Designing a nanobody against a PqqD family protein

The surface that the nanobody covers on this bacterial PqqD family protein has two neighbouring parts. One is an exposed strand edge, where backbone groups are available for hydrogen bonding. The other is a helix face that mixes charged side chains with aromatic ones. All structures and binding effects discussed here are predicted by computation, with no experimental measurement behind them.

Target sequence: MNGNSIFIKKNKLTHRVQENAGMAFDTEKEILYEMNGIASEIFNQIDGKKTVGEIVDYFLSKYIGDKESITKDIYIQLHDFLKFGMIQFKDDFFQ

Starting nanobody sequence: QVQLQESGGGLVQAGGSLRLSCAASGTWLYYHYSGWYRQAPGKEREFVAAITRRGLKAYADSVKGRFTISRDNAKNTVYLQMNSLKPEDTAVYYCAVLKEDDDTGESKIYWGQGTQVTVSS

Folding the sequences together gives this model.
């Protein structure tokens, strides 16, 4: 994963936002995911079009804080989504 | 070396509650994925719940709304709160920690010894 990476959400995964939190359900694996408000916002930025760098830039423009810490947290969260199978690399989907 | 010690299992009536604990040593759970699996007699070990380094939680559909995973970083302990227990929840419950090597990207799963949960009807 680098700043040029593009992700898509896993097919058959639903996502709902309620009360500054997020819920996603993978109908294939039958797994319910719970995420906090920031994680849910990051998940909502994943559209198969934005690069990781563009997602980071969005959050850097929206939130006040240390730029390096914000960037690291976004990369960690994207890696967590990837590890749980909630997202995949766009190129892997079309293969 | 990573060591995981489960506790909190036992015998409980259907509809009851139990809280499982998994105390870790040799690593900090804050930096790793941790979770719970279970294995009933004659079945394969199945996923129950997991929590990531930043608190993303995952649950098997069979336990959603009844089980809650949490972590206490000060105690280096991961918990599974089990409510509305059913006989189908009877199994040995295993704590698991997934460590990723930052240099190689390789992952290793560490397991506890397991704790028995028996739910009587």
């Amino acid at each position: 994963m680098n700043g040029n990476s593009i992700f898509i959400k896993k097919n058959k995964l639903t996502h709902r936002v309620q009360e500054n939190a997020g819920m996603a359900f993978d109908t294939e694996k039958e797994i319910l995911y719970e995420m906090n408000g920031i994680a849910s916002e990051i998940f909502n930025q994943i559209d198969g079009k934005k690069t990781v760098g563009e997602i980071v830039d969005y959050f850097l423009s929206k939130y006040i804080g240390d730029k390096e810490s914000i960037t690291k947290d976004i990369y960690i969260q994207l890696h967590d989504f990837l590890k749980f199978g909630m997202i995949q690399f766009k190129d892997d989907f079309f293969q | 070396q990573v060591q995981l010690q489960e506790s909190g299992g036992g015998l409980v009536q259907a509809g009851g509650s139990l809280r499982l604990s998994c105390a870790a040593s040799g690593t900090w759970l804050y930096y790793h994925y941790s979770g719970w699996y279970r294995q009933a007699p004659g079945k394969e070990r199945e996923f129950v719940a997991a929590i990531t380094r930043r608190g993303l939680k995952a649950y098997a559909d069979s336990v959603k709304g009844r089980f809650t995973i949490s972590r206490d970083n000060a105690k280096n302990t991961v918990y599974l709160q089990m409510n509305s227990l059913k006989p189908e929840d009877t199994a040995v419950y295993y704590c698991a920690v997934l460590k990723e090597d930052d240099d190689t990207g390789e992952s290793k799963i560490y397991w506890g010894q397991g704790t028995q949960v028996t739910v009587s009807s």

Numbering runs sequentially along each chain and follows no antibody scheme. In the starting model, binder K57, Y59 and D61 make backbone hydrogen bonds along the strand edge, to target E34, L32 and E30 respectively. Binder T52, R53, R54 and L56, all in CDR2, face the helix, as does Y33 in CDR1, while CDR3 reaches target K83. The target has a Y33 of its own, on the strand.

Substitutions always refer to the binder. Each mutant is built from and compared with the template, meaning the best design so far, which at first is the starting nanobody.

The first mutant combines T52E in CDR2 with E100Y in CDR3, and it underperforms the template in silico by a wide margin. In the template, T52 donates a hydrogen bond to target D80 and rests against F84, while binder E100 forms a salt bridge with target K83. The mutant cannot be placed reliably on the target. Plausibly, glutamate at 52 is repelled by D80, while tyrosine at 100 gives up a charge pair.

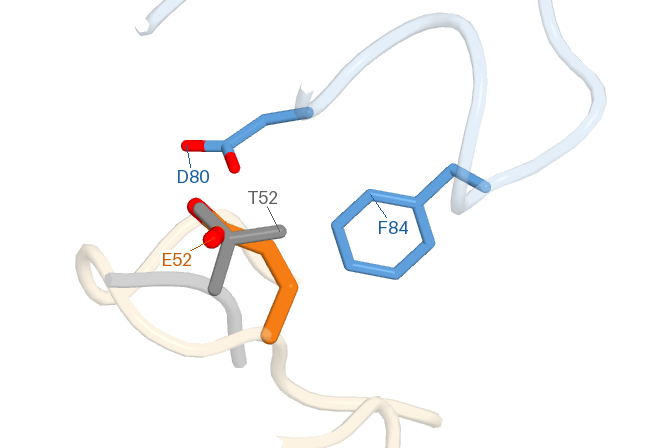
T52E beside target D80 and F84, with the old side chain in gray, the new one in orange and target residues in blue. Each close-up shows one of several predicted models, with close polar atoms joined by dashes; only those that persist from model to model count as bonds in the text.

Y59W in CDR2, together with E100D, underperforms in silico. Binder Y59 holds target L32 through its backbone, which tryptophan could also do, and aspartate keeps the charge that E100 offers target K83, though with a shorter reach. Even so, the mutant's position is uncertain, so we cannot tell whether the larger ring or the shorter acid matters.

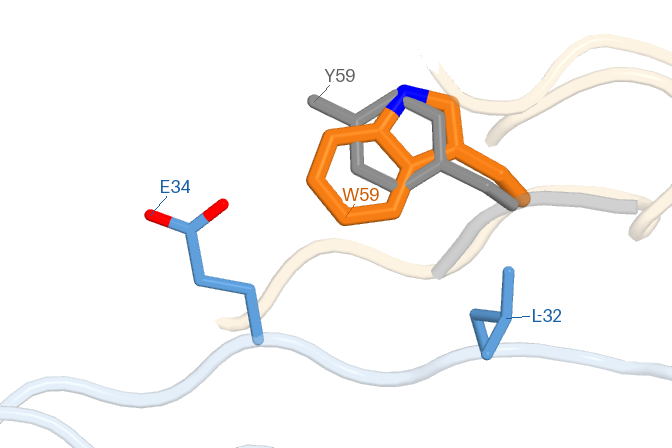
Y59W with target L32 and E34.

R53A on its own also underperforms the template in silico. The arginine hydrogen bonds to target H79 and forms a salt bridge with D80, whereas alanine makes no lasting contact. Since nothing else is substituted, the cost belongs to this position, probably because a methyl group has neither the reach nor the charge to engage the helix.

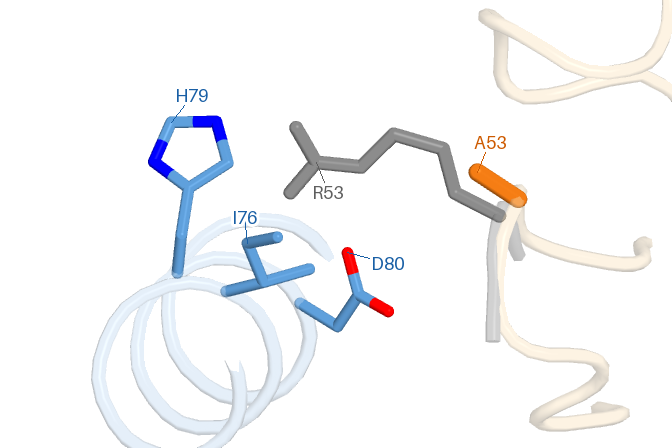
R53A with target I76, H79 and D80.

With R54K in CDR2 and S107N in CDR3, the mutant underperforms in silico. Lysine keeps the arginine's salt bridge to target D73 and its contact with I76, and asparagine keeps the serine's hydrogen bond to target K83. The contacts therefore leave the decline unexplained.

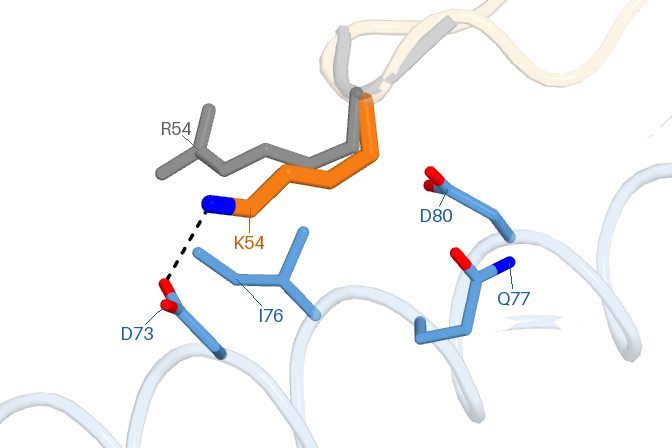
R54K with target D73, I76, Q77 and D80.

The combination of T52M, A58V, E100T and S107Q underperforms heavily in silico. No dependable binding mode emerges. Methionine lacks the hydroxyl that T52 offers target D80, and valine adds bulk where binder A58 fits against target Y33 and F84. The CDR3 changes alter the side chains that meet target K83 and remove a negative charge. Any of these could contribute.

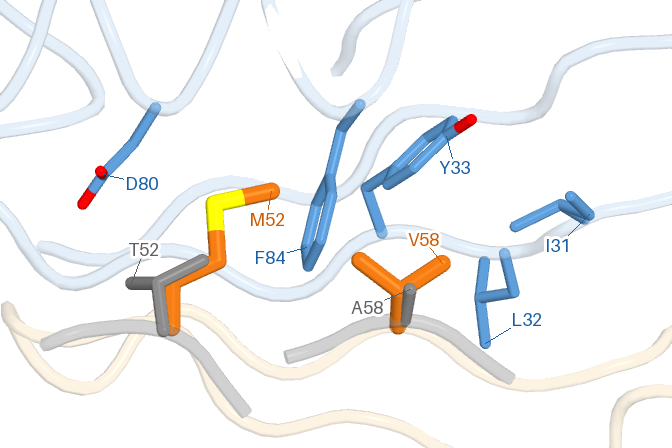
A58V and T52M, laid onto the template's pose, with target I31, L32, Y33, D80 and F84.

A mutant carrying T52S, R53A and L56I in CDR2, plus D102R in CDR3, underperforms in silico. Serine preserves the threonine's contacts with target D80 and F84, but A53 only grazes D80. Binder L56 lies against target M35, D80, F81, F84 and M86, and isoleucine retains only the phenylalanines. Position 102 stays clear of the target, while binder R54 gains contact with D80, including a backbone hydrogen bond. R53A is a reasonable suspect, having already been costly alone.

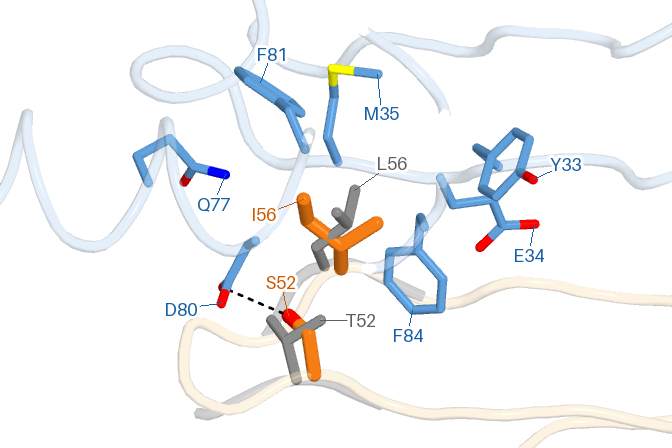
L56I and T52S with target Y33, M35, D80, F81 and F84.

When T52S, R53A and L56I are joined instead by K57L, also in CDR2, the result again underperforms in silico. This time the placement is too uncertain to read contacts from. Binder K57 bonds to target E34 through its backbone, so leucine need not break that link. The missing R53 side chain remains a possible cause.

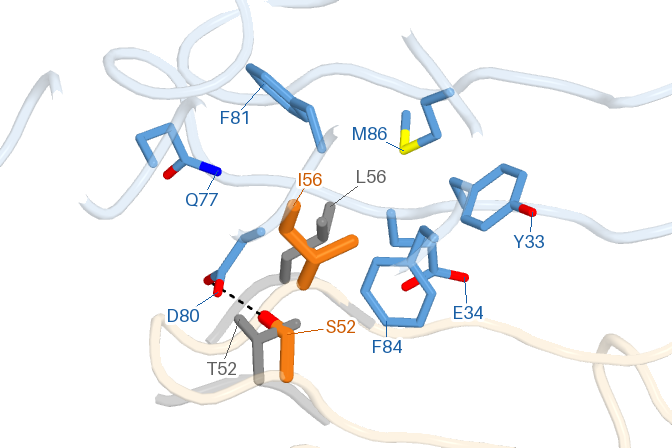
L56I and T52S with target Y33, D80, F81, F84 and M86.

Pairing T52S with S107E gives a mutant that outperforms the template in silico. Serine keeps the hydrogen bond to target D80 and the contact with F84, and glutamate turns the hydrogen bond between position 107 and target K83 into a salt bridge. Nearby, binder R53 gains a hydrogen bond to the backbone of target I76, and the backbone of binder R54 bonds to D80, although binder A50 loses contact with F84. The new charge pair may help, as may a closer fit of CDR2 without the threonine methyl, but the two effects cannot be separated. Both substitutions enter the template.

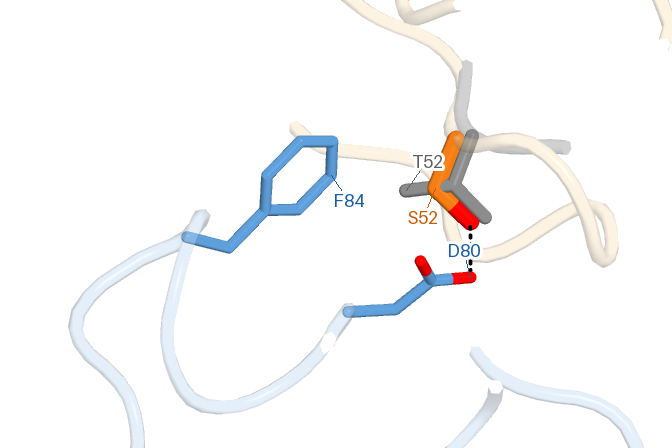
T52S with target D80 and F84.

On this new template, R53A alone underperforms sharply in silico. The arginine's bonds to target I76, H79 and D80 disappear, leaving alanine just brushing D80. Binder Y33 also loses its hydrogen bonds to H79 and D80. R53 thus appears to support a neighbour's contacts as well as its own, which may explain the size of the drop.

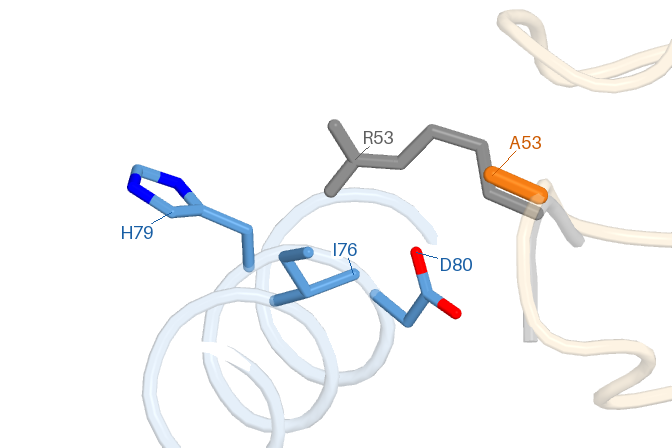
R53A with target I76, H79 and D80.

I51F, R54K and G55P in CDR2, combined with E100P, underperform by a large margin in silico. The mutant has no trustworthy position on the target. In the template, binder I51, G55 and E100 make only glancing contact, so the trouble may lie in loop shape. Proline restricts the backbone where glycine leaves it free, and could distort the turn in which position 54 bonds to target D80.

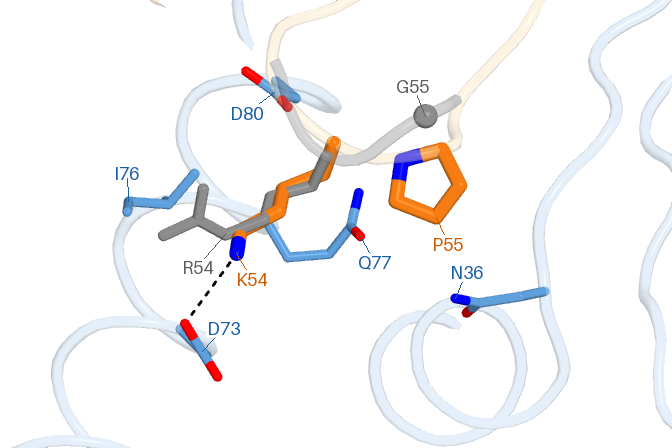
R54K and G55P with target N36, D73, I76, Q77 and D80.

The mutant with R54W and G55Q underperforms the template in silico. Tryptophan still lies against target I76 and touches D73, but the salt bridge to D73 and the backbone bond to D80 are gone. Binder R53 also loses its bond to the backbone of target I76. Glutamine, like the glycine before it, only skims target E34. The added bulk may keep this turn from settling onto the helix.

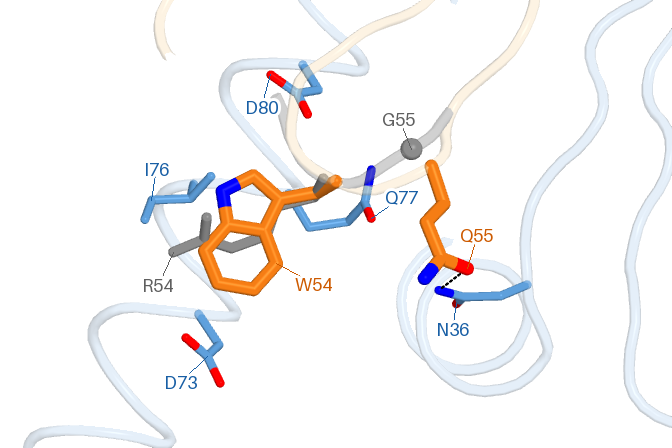
R54W and G55Q with target N36, D73, I76, Q77 and D80.

Y31I in CDR1, along with R54G, L56I and K57L, outperforms the template in silico. Glycine gives up the arginine's contacts with target D73 and I76, but its backbone now bonds to Q77 as well as D80. I56 exchanges target M35 and M86 for target Y33 while staying against D80, F81 and F84. L57 keeps the backbone bond to target E34, and position 31 remains out of contact.

Elsewhere, binder A50 regains target F84 and E107 lies closer against K83, while binder Y33 lets go of H79 and D80. Glycine may let the loop backbone approach the helix, though no substitution here is tested alone. All four are carried forward, including L56I and K57L, which shows that appearing in an underperforming mutant does not rule a substitution out.

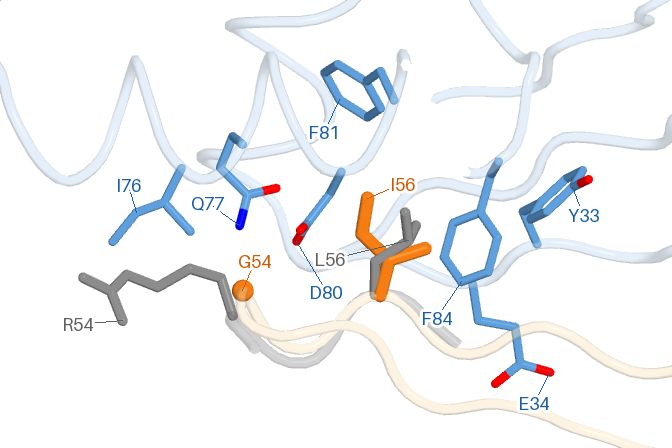
L56I and R54G with target Y33, I76, Q77, D80, F81 and F84.

In silico, S52N with Y59H underperforms the new template severely. The mutant's binding mode is unresolved. Binder S52 sits against target D80 and F84, where asparagine may be too large despite its ability to hydrogen bond. Histidine could also disturb the contact that binder Y59 now makes with target E34 alongside its backbone bond to L32.

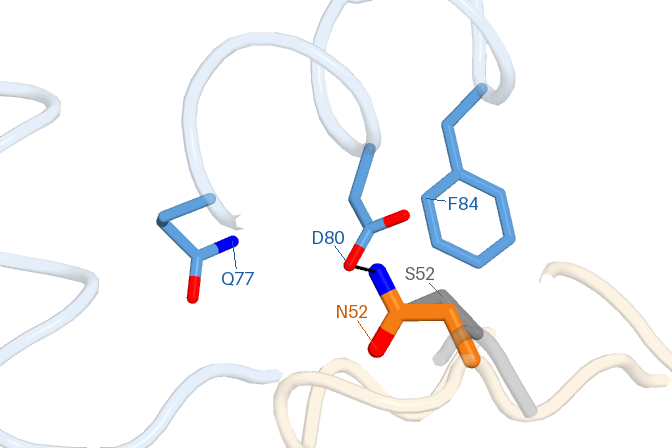
S52N with target Q77, D80 and F84.

Y33L paired with Y59W underperforms in silico. At binder position 33, leucine keeps the tyrosine's contact with target F84 and adds K83. W59 retains the backbone bond to target L32, but leans against L32 where the tyrosine lay against E34. Both mutants containing W59 fall behind, which hints that the larger ring suits this edge less well, although each carries another substitution.

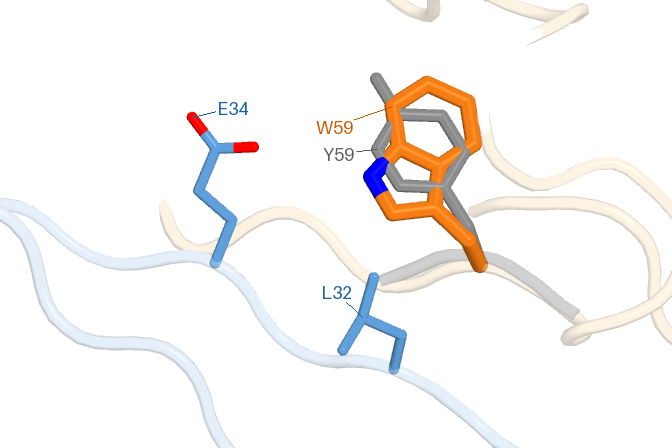
Y59W with target L32 and E34.

Combining Y33L with I56Y yields a mutant that underperforms greatly in silico. Its location on the target is unreliable. In the template, I56 nestles among target Y33, D80, F81 and F84, and a tyrosine ring may overfill that space. Y33L is compatible with a defined complex in the preceding mutant, so suspicion falls more on I56Y.

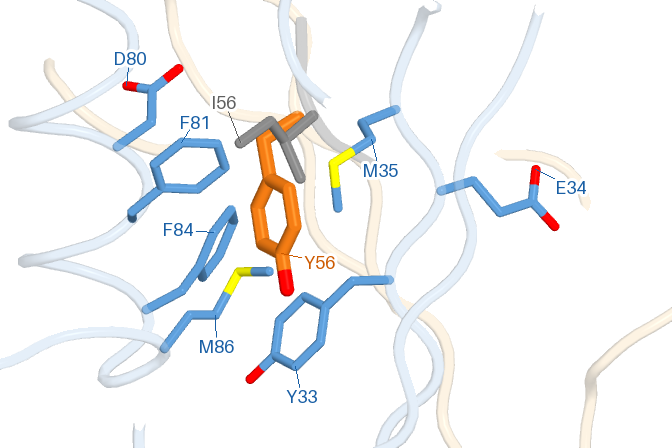
I56Y, laid onto the template's pose, with target Y33, M35, D80, F81, F84 and M86.

H32L in CDR1, with R53A, underperforms the template in silico. Binder H32 touches target K83, whereas leucine touches H79. In this template R53 simply lies along target I76, and alanine makes only faint contact with I76 and D80. The arginine's long chain may be useful even without its salt bridge, though H32L could share the cost.

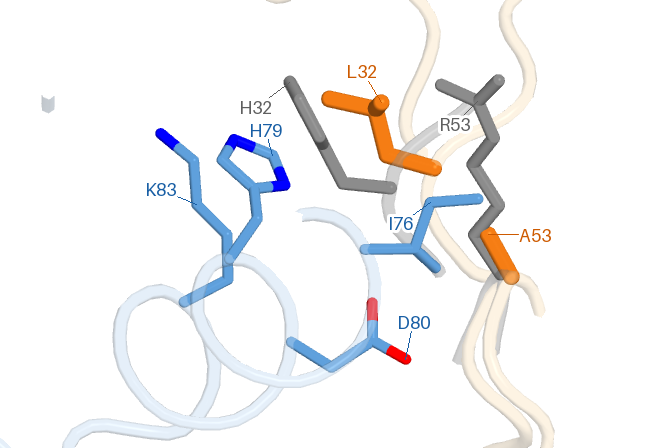
H32L and R53A with target I76, H79, D80 and K83.

Y33Q by itself outperforms the template in silico. Glutamine rests against target F84 just as the tyrosine does, while binder A50 loses contact with F84 and I56 with D80. The gain belongs to this substitution, but the contacts do not account for it. Perhaps a slimmer polar side chain fits more easily now that the tyrosine has no hydrogen bonds to the helix. Y33Q is kept.

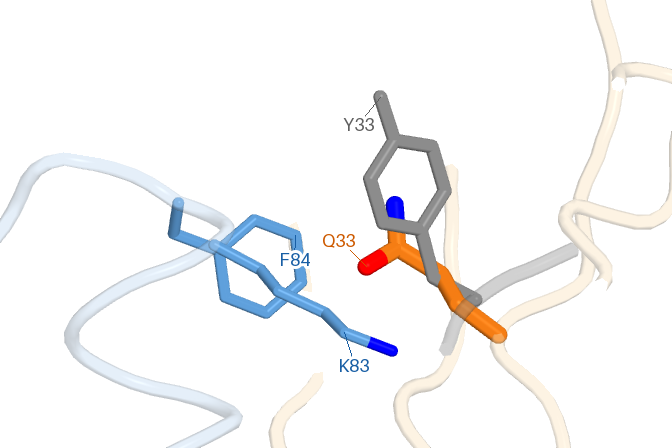
Y33Q with target K83 and F84.

This mutant is the best design overall. It carries Y31I, Y33Q, T52S, R54G, L56I, K57L and S107E, far outperforms the starting nanobody in silico, and has a confidently predicted interface.

Final nanobody sequence: QVQLQESGGGLVQAGGSLRLSCAASGTWLYIHQSGWYRQAPGKEREFVAAISRGGILAYADSVKGRFTISRDNAKNTVYLQMNSLKPEDTAVYYCAVLKEDDDTGEEKIYWGQGTQVTVSS

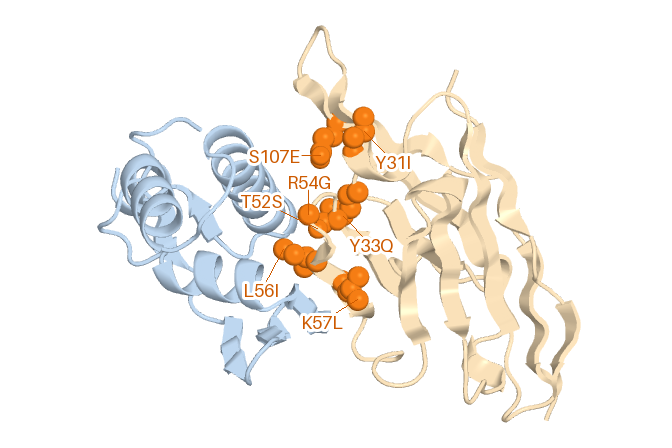
The final complex, with the target in pale blue, the binder in pale orange and side chains that differ from the start as orange spheres.

For this target, the predictions favor an interface carried mainly by CDR2 and the adjoining framework. Along the strand, the backbones of binder L57, Y59 and D61 pair with target E34, L32 and E30. Framework residues F47, D61 and K64 add contacts with target I31, F25 and L32 respectively, although their importance is untested. Between strand and helix, the favored side chains are compact and hydrophobic, with binder I56 and A58 against target Y33 and F84, and I56 also reaching F81.

On the helix, the predictions favor a small hydroxyl side chain at binder 52 for target D80, glycine at 54 with its backbone bonded to Q77 and D80, glutamine at 33 beside F84, and glutamate at 107 opposite K83. Arginine is favored at 53, where it lies along target I76, even though it ends up near the like charge of K72.

The clearest substitution to avoid is R53A. Larger side chains at 52 and 58, aromatic rings at 54 and 56, replacements for G55 or Y59, and proline in the loops also accompany poorer predictions, but these warnings are less certain because each comes from mutants with several substitutions.